The target is an SCP2 sterol-binding domain-containing protein from a Bacteroidota bacterium.

Target sequence: MSYLWHMTLEEIQQAISERVARASDLRASVKFVLDGDKIIHVDTHQIPPKLSNEDKPADCTVRLSSDVFSDIISGRTSAATAFMFGKIKIEGNMSVALAISRLL

Starting nanobody, numbered sequentially: QVQLQESGGGLVQPGGSLRLSCAASGSILPIDAMGWYRQAPGKQREQVATILSSGETDYADSVKGRFTISRDNAKNTVYLQMNSLKPEDTAVYYCNAKELLAPFIGLESWGQGTQVTVSS

Computed backbone of the complex, before any changes:
Amino acid sequence: MSYLWHMTLEEIQQAISERVARASDLRASVKFVLDGDKIIHVDTHQIPPKLSNEDKPADCTVRLSSDVFSDIISGRTSAATAFMFGKIKIEGNMSVALAISRLL
Amino acid sequence: QVQLQESGGGLVQPGGSLRLSCAASGSILPIDAMGWYRQAPGKQREQVATILSSGETDYADSVKGRFTISRDNAKNTVYLQMNSLKPEDTAVYYCNAKELLAPFIGLESWGQGTQVTVSS
Repeated sequence: MSYLWHMTLEEIQQAISERVARASDLRASVKFVLDGDKIIHVDTHQIPPKLSNEDKPADCTVRLSSDVFSDIISGRTSAATAFMFGKIKIEGNMSVALAISRLL
Repeated sequence: QVQLQESGGGLVQPGGSLRLSCAASGSILPIDAMGWYRQAPGKQREQVATILSSGETDYADSVKGRFTISRDNAKNTVYLQMNSLKPEDTAVYYCNAKELLAPFIGLESWGQGTQVTVSS
């Protein structure tokens, strides 16, 4: 089975959308900053959650490379391992951060 | 609170070697990750090498093949063997330790730094 570990921004947005849809009781905003300049802002204060590419404030900001995101989503690594290697930076509300870690 | 003490920095000629050490004290729980970061003047701090309690390692591309990280669990000490040093390796090297409480949540400790200068 071929293993895709390079995802496009659209593919990453789709993966996030699918995971967030399953967390129907989360009420927060999260900003993913990929590769330093690519934004996926997720607002779960509404149903369905709203995704955008605008660089807006969020309750929690998650910074990582798209390659690391792809590795986590595909199961090549875990979010905890990536964090321990310094590949993920988290800023903001830690309760929201914990909720995000459970989605990944 | 984990306290980190670095040693082993200094001045060395290009092509030379240095061995950095970082001893951790004050830890009640296992330290999940230890590693080295560096910061050159005018640049952001960057990861150099990290070793997990499992023994798994990760290196910055710029140091692969030249630097080796190792860990002595009995002494709670991490080492960085730096071979084939280049002027661009000149920086303050900081020891880092992470104690993971939950995914994305943990305690992070930093050492005071040790200067490495590679110059003729």

All structures and outcomes here are computed predictions, untested by experiment.

Problem 1. The nanobody's CDR2 residues Leu52 and Glu56 rest on target Phe85, Leu52 also meets Met84, and CDR3's Ile105 contacts target Leu98. What follows from L52I, E56D and I105K?

Solution. The variant is inferior by the score, so the starting design remains the parent. No reliable pose emerges. Reshaping the CDR2 contacts or putting a charge beside Leu98 could be responsible.

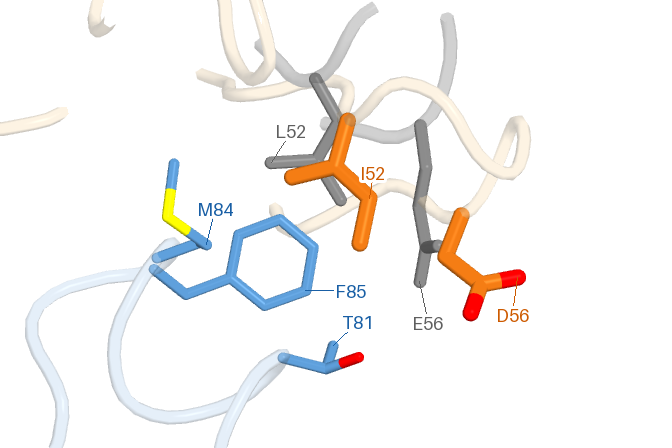
L52I and E56D near target Thr81, Met84 and Phe85, with old side chains gray, new ones orange and target residues blue. Only one of the repeated predictions is pictured each time, with dashes for its possible hydrogen bonds; only those that persist from model to model count as bonds in the text.

Problem 2. Binder Asp32 in CDR1 grazes target Met84. In CDR3, Leu100 lies against target Phe83 and Met84, while Phe104 sits among target Ala79, Phe83, Ile88, Ile90, Ile100, Ser101 and Leu104. How do D32E, L100A and F104W fare?

Solution. They are predicted to be tolerated, without displacing the parent. Trp104 keeps the old contacts, reaches target Val62 and hydrogen-bonds to Ala79's backbone. Binder Glu32 and Ala33 settle against Met84, but Ala100 hardly reaches it. Gains and losses may cancel.

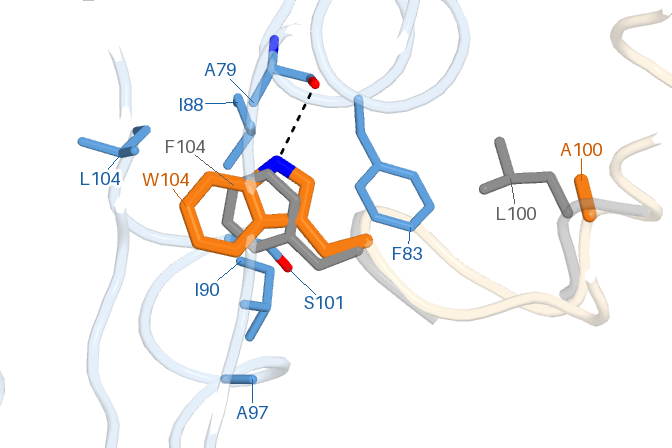
F104W and L100A, with target Ala79, Phe83, Ile88 and Ile90.

Problem 3. Binder Asp32 grazes target Met84, Ile105 contacts target Leu98, and Leu107 in CDR3 has no lasting partner. What do D32N, I105Q and L107I do?

Solution. The score is essentially level, and the parent stays. Gln105 meets target Met94, Asn32 and Ile107 contribute little contact, and Phe104 loses target Ile88, Ile100 and Leu104. The contacts do not explain why those losses go unpunished.

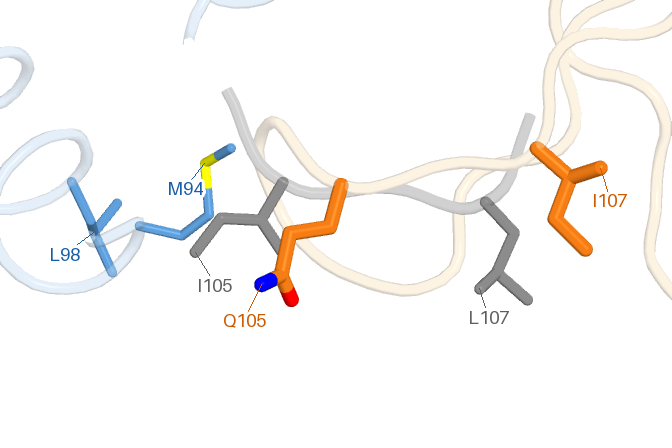
I105Q and L107I, with target Met94 and Leu98.

Problem 4. What happens with I105Q alone, replacing the side chain that rests on target Leu98?

Solution. It is predicted to weaken binding and is dropped. The model finds no dependable pose. A polar amide may suit this greasy surface poorly, though round 3 shows that accompanying changes can mask the cost.

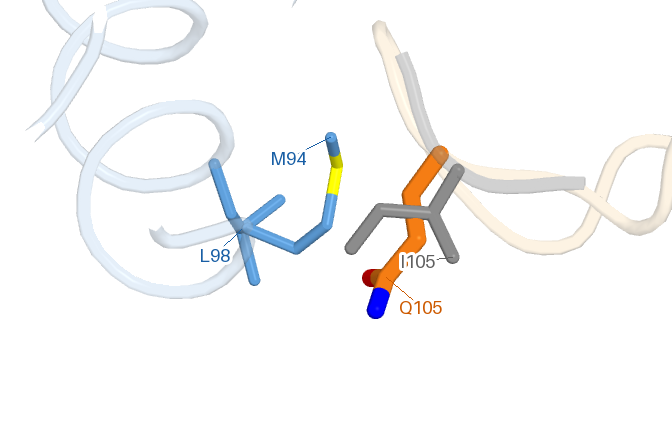
I105Q near target Met94 and Leu98.

Problem 5. Binder Lys98 in CDR3 leans on target Met84. What is the effect of K98A?

Solution. It is predicted to destabilize the complex greatly and is discarded. The pose becomes uncertain. Lysine's long chain may cover Met84 or support the loop in a way alanine cannot.

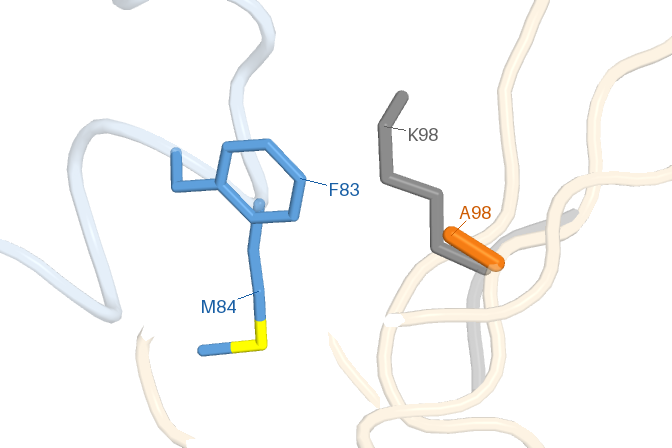
K98A laid onto the parent's pose, near target Phe83 and Met84.

Problem 6. Binder Phe104 occupies the largely hydrophobic pocket around target Phe83, Ile88 and Ile90. How does F104L compare?

Solution. This variant is superior by the score and becomes the parent. Leucine retains target Ala79, Phe83, Ile88, Ile90 and Ser101 but loses target Ile100 and Leu104, while binder Ala33 gains Met84. A smaller hydrophobe may let the nanobody seat differently.

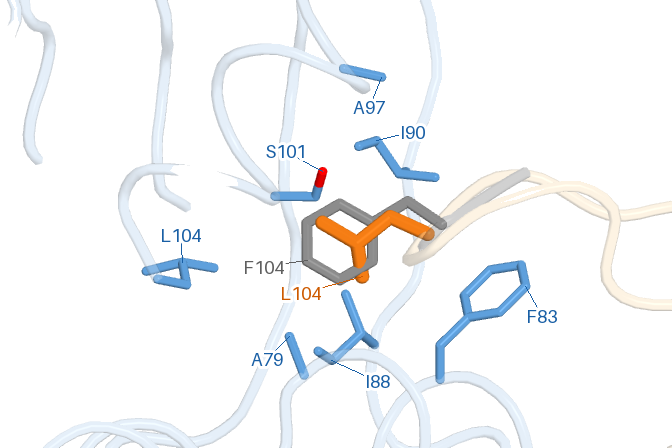
F104L among target Ala79, Phe83, Ile88, Ile90 and Ser101.

Problem 7. Binder Asp32 now rests on target Met84, Thr57 in CDR2 brushes Phe85, and binder Leu104 holds the pocket. What comes of D32L, T57P and L104Y?

Solution. Together they are predicted to be very damaging, and the parent stands. No credible pose is found. Proline could distort CDR2, or tyrosine could bury its hydroxyl unfavorably, but the causes cannot be separated here.

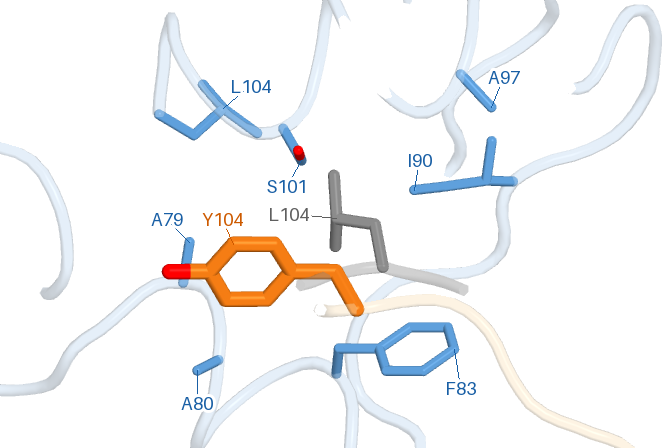
L104Y near target Ala79, Ala80, Phe83 and Ile90.

Problem 8. Binder Glu56 and Asp58 in CDR2 contact target Phe85, Asp58 forms a salt bridge with target Lys87, and binder Leu104 sits in the pocket. What about E56M, D58Y and L104W?

Solution. Predicted binding weakens sharply, so none is kept. The model cannot place the nanobody with confidence. Since Trp104 was accommodated in round 2, suspicion falls on CDR2, where tyrosine cannot preserve the salt bridge.

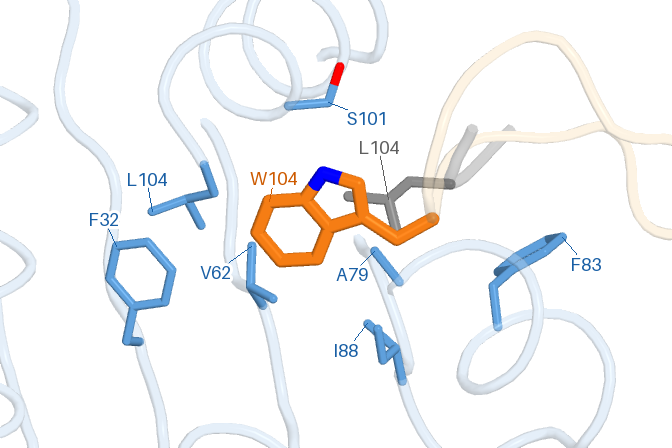
L104W near target Phe32, Val62, Phe83 and Ile88.

Problem 9. Binder Leu104 touches target Ala79, Phe83, Ile88, Ile90 and Ser101. What does L104Y do by itself?

Solution. It is far inferior by the score and is rejected. Tyrosine contacts only target Ala79, Ala80 and Ser101, abandoning the hydrophobic interior. Because phenylalanine and tryptophan both fit, the hydroxyl is a likelier obstacle than size. This change could also account for round 7.

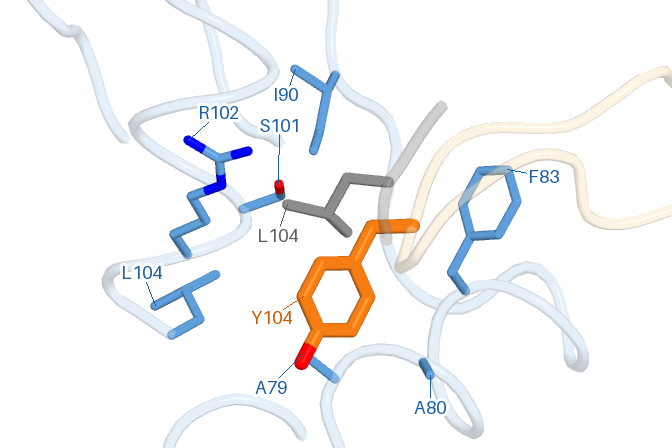
L104Y with target Ala79, Ala80, Phe83 and Ser101.

Problem 10. Beside binder Leu104 in the pocket, Ile105 contacts target Met94 and Leu98, and Gly106 skims Phe83. How do L104F, I105Q and G106L perform?

Solution. The combination is predicted to stabilize the complex and becomes the parent. Phe104 contacts target Phe83, Ile90, Ala97, Leu98 and Ser101, Gln105 keeps Met94, and Leu106 covers Phe83 and Met84. Binder Pro103 gains Leu98, although binder Ala33 and Leu52 lose Met84 and Leu100 loses Phe83. The new side chain at 106 plausibly helps, but it is not tested alone.

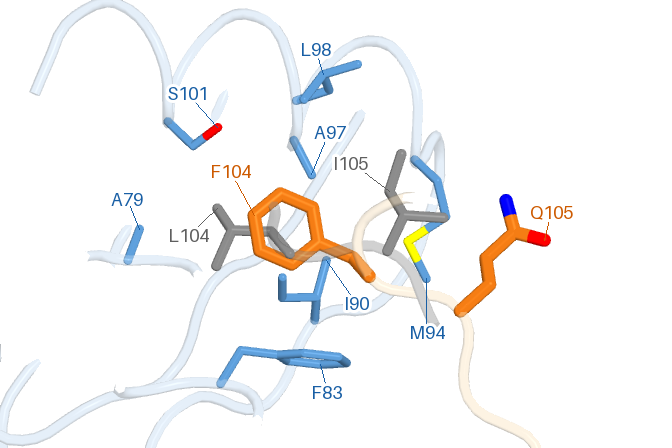
L104F and I105Q with target Phe83, Ile90, Met94 and Leu98.

Problem 11. Binder Leu107 makes no persistent target contact. Does L107I matter?

Solution. It is predicted to be neutral, leaving the parent in place. Isoleucine also stays clear of the target, which probably explains the indifference.

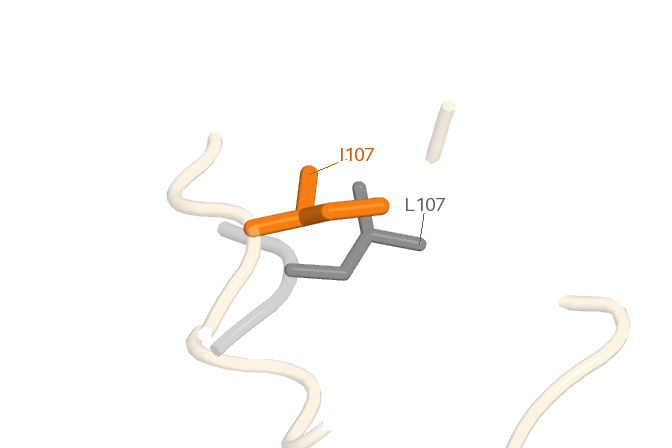
L107I, with no target residue close enough to draw.

Problem 12. Binder Asp32 grazes target Met84, Gln105 rests on Met94, and Leu106 covers Phe83 and Met84. What results from D32N, Q105M and L106A?

Solution. The set is predicted to be damaging and is not retained. Asn32 meets Met84, Met105 keeps Met94, and Ala106 holds only Phe83. Binder Leu100 regains Phe83, and Phe104 trades target Leu98 for Ile88. These exchanges offer no clear explanation.

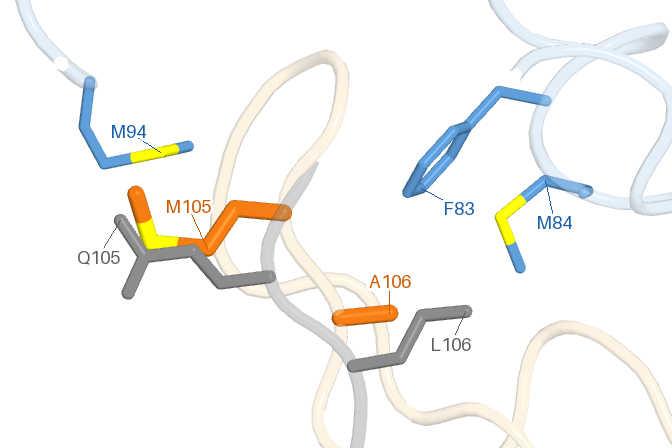
Q105M and L106A near target Phe83, Met84 and Met94.

Problem 13. Binder Leu100 only brushes target Met84, while Gln105 meets Met94 and Leu106 spans Phe83 and Met84. What do L100I, Q105I and L106A bring?

Solution. They are predicted to strengthen binding, giving a new parent. Binder Ile100 lies against Phe83 and Met84, Ile105 against Met94, and Ala106 against Phe83. Leu52 recovers Met84, and Phe104 exchanges target Leu98 for target Ile88 and Ile100. Round 12 also had Ala106, so the two isoleucines may be what makes this combination fit.

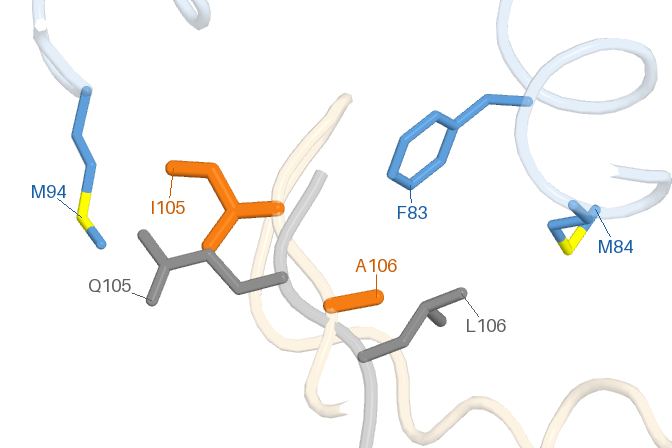
Q105I and L106A near target Phe83, Met84 and Met94.

Problem 14. Binder Phe104 again contacts target Ala79, Phe83, Ile88, Ile90, Ile100, Ser101 and Leu104. What follows from F104G?

Solution. A large destabilization of the complex is predicted, and phenylalanine stays. No trustworthy pose remains. Glycine presumably leaves the pocket empty and loosens the loop.

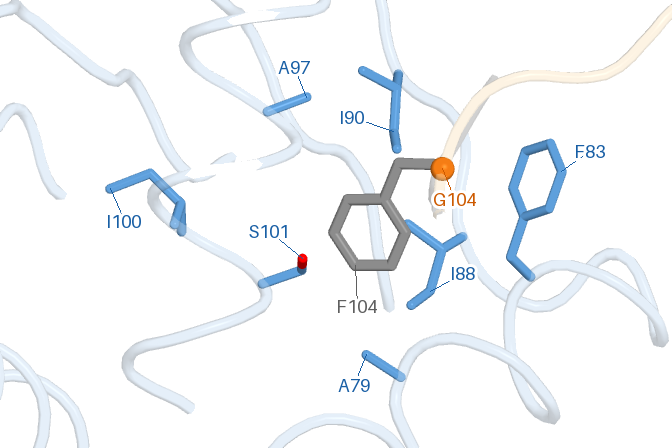
F104G among target Ala79, Phe83, Ile88 and Ile90.

Problem 15. Binder Ile100 contacts target Phe83 and Met84, Pro103 in CDR3 contacts Leu98, and Ile105 contacts Met94. How do I100A, P103L and I105V fare?

Solution. By the score they are much inferior to the parent, which is kept. Ala100 holds only Met84, Leu103 moves to target Ala80 and Ser101, and Val105 leaves Met94 to graze Phe83. Binder Lys98 settles on Met84. Losing proline's rigidity while shortening two hydrophobes may rearrange the loop.

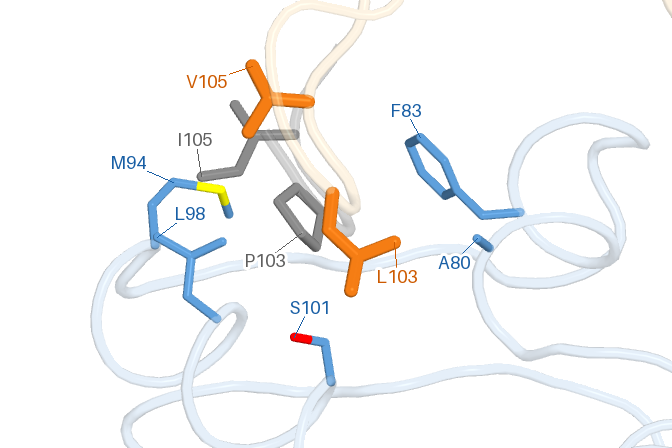
P103L and I105V with target Ala80, Phe83, Met94, Leu98 and Ser101.

Problem 16. Binder Lys98 lightly touches target Phe83, Met84 and Gly86. What does K98W do?

Solution. It is predicted to weaken binding severely and is set aside. Tryptophan presses against all three residues, so closer contact is not enough. Since alanine also fared badly, lysine's charge or slender, flexible shape may matter.

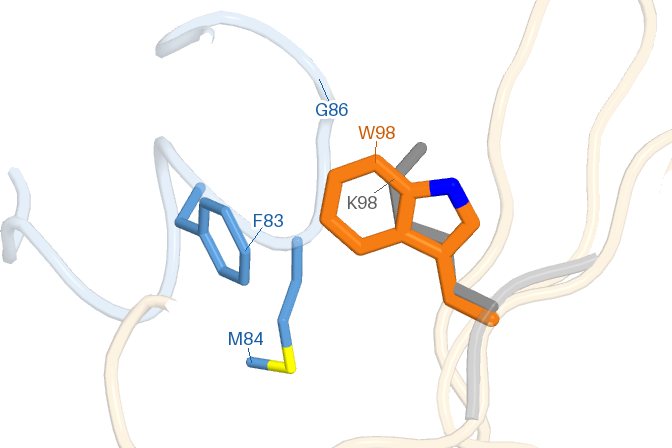
K98W beside target Phe83, Met84 and Gly86.

The best design comes from round 13. It is far superior to the start by the score, though it differs only by L100I and G106A, and its interface is predicted with moderate confidence.

Final sequence: QVQLQESGGGLVQPGGSLRLSCAASGSILPIDAMGWYRQAPGKQREQVATILSSGETDYADSVKGRFTISRDNAKNTVYLQMNSLKPEDTAVYYCNAKEILAPFIALESWGQGTQVTVSS

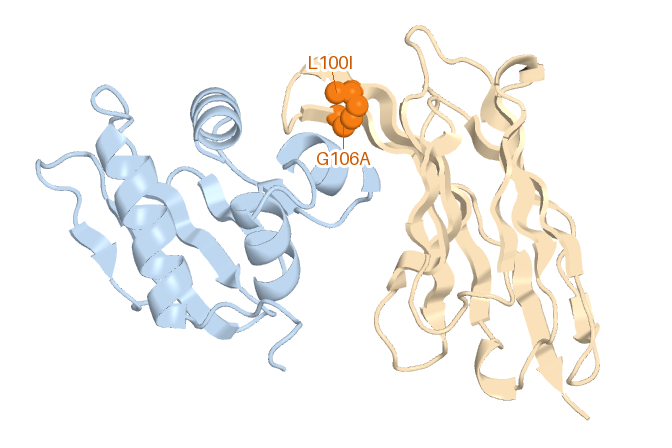
The final complex, with the target pale blue, the binder pale orange and side chains that differ from the start as orange spheres.

The predictions favor a hydrophobic CDR3 anchored by position 104 in the pocket around target Phe83, Ile88 and Ile90. Phenylalanine or leucine suits that position, and tryptophan can fit. Around it, the best design places binder Ile100 on target Phe83 and Met84, Pro103 on Leu98, Ile105 on Met94 and a small Ala106 on Phe83. In CDR2, binder Thr50, Leu52, Glu56 and Asp58 gather around target Phe85, with acidic Asp58 pairing with target Lys87. The predictions argue against glycine or tyrosine at binder position 104 and against replacing Lys98 with alanine or tryptophan. Less directly, they discourage disturbing CDR2 or Pro103.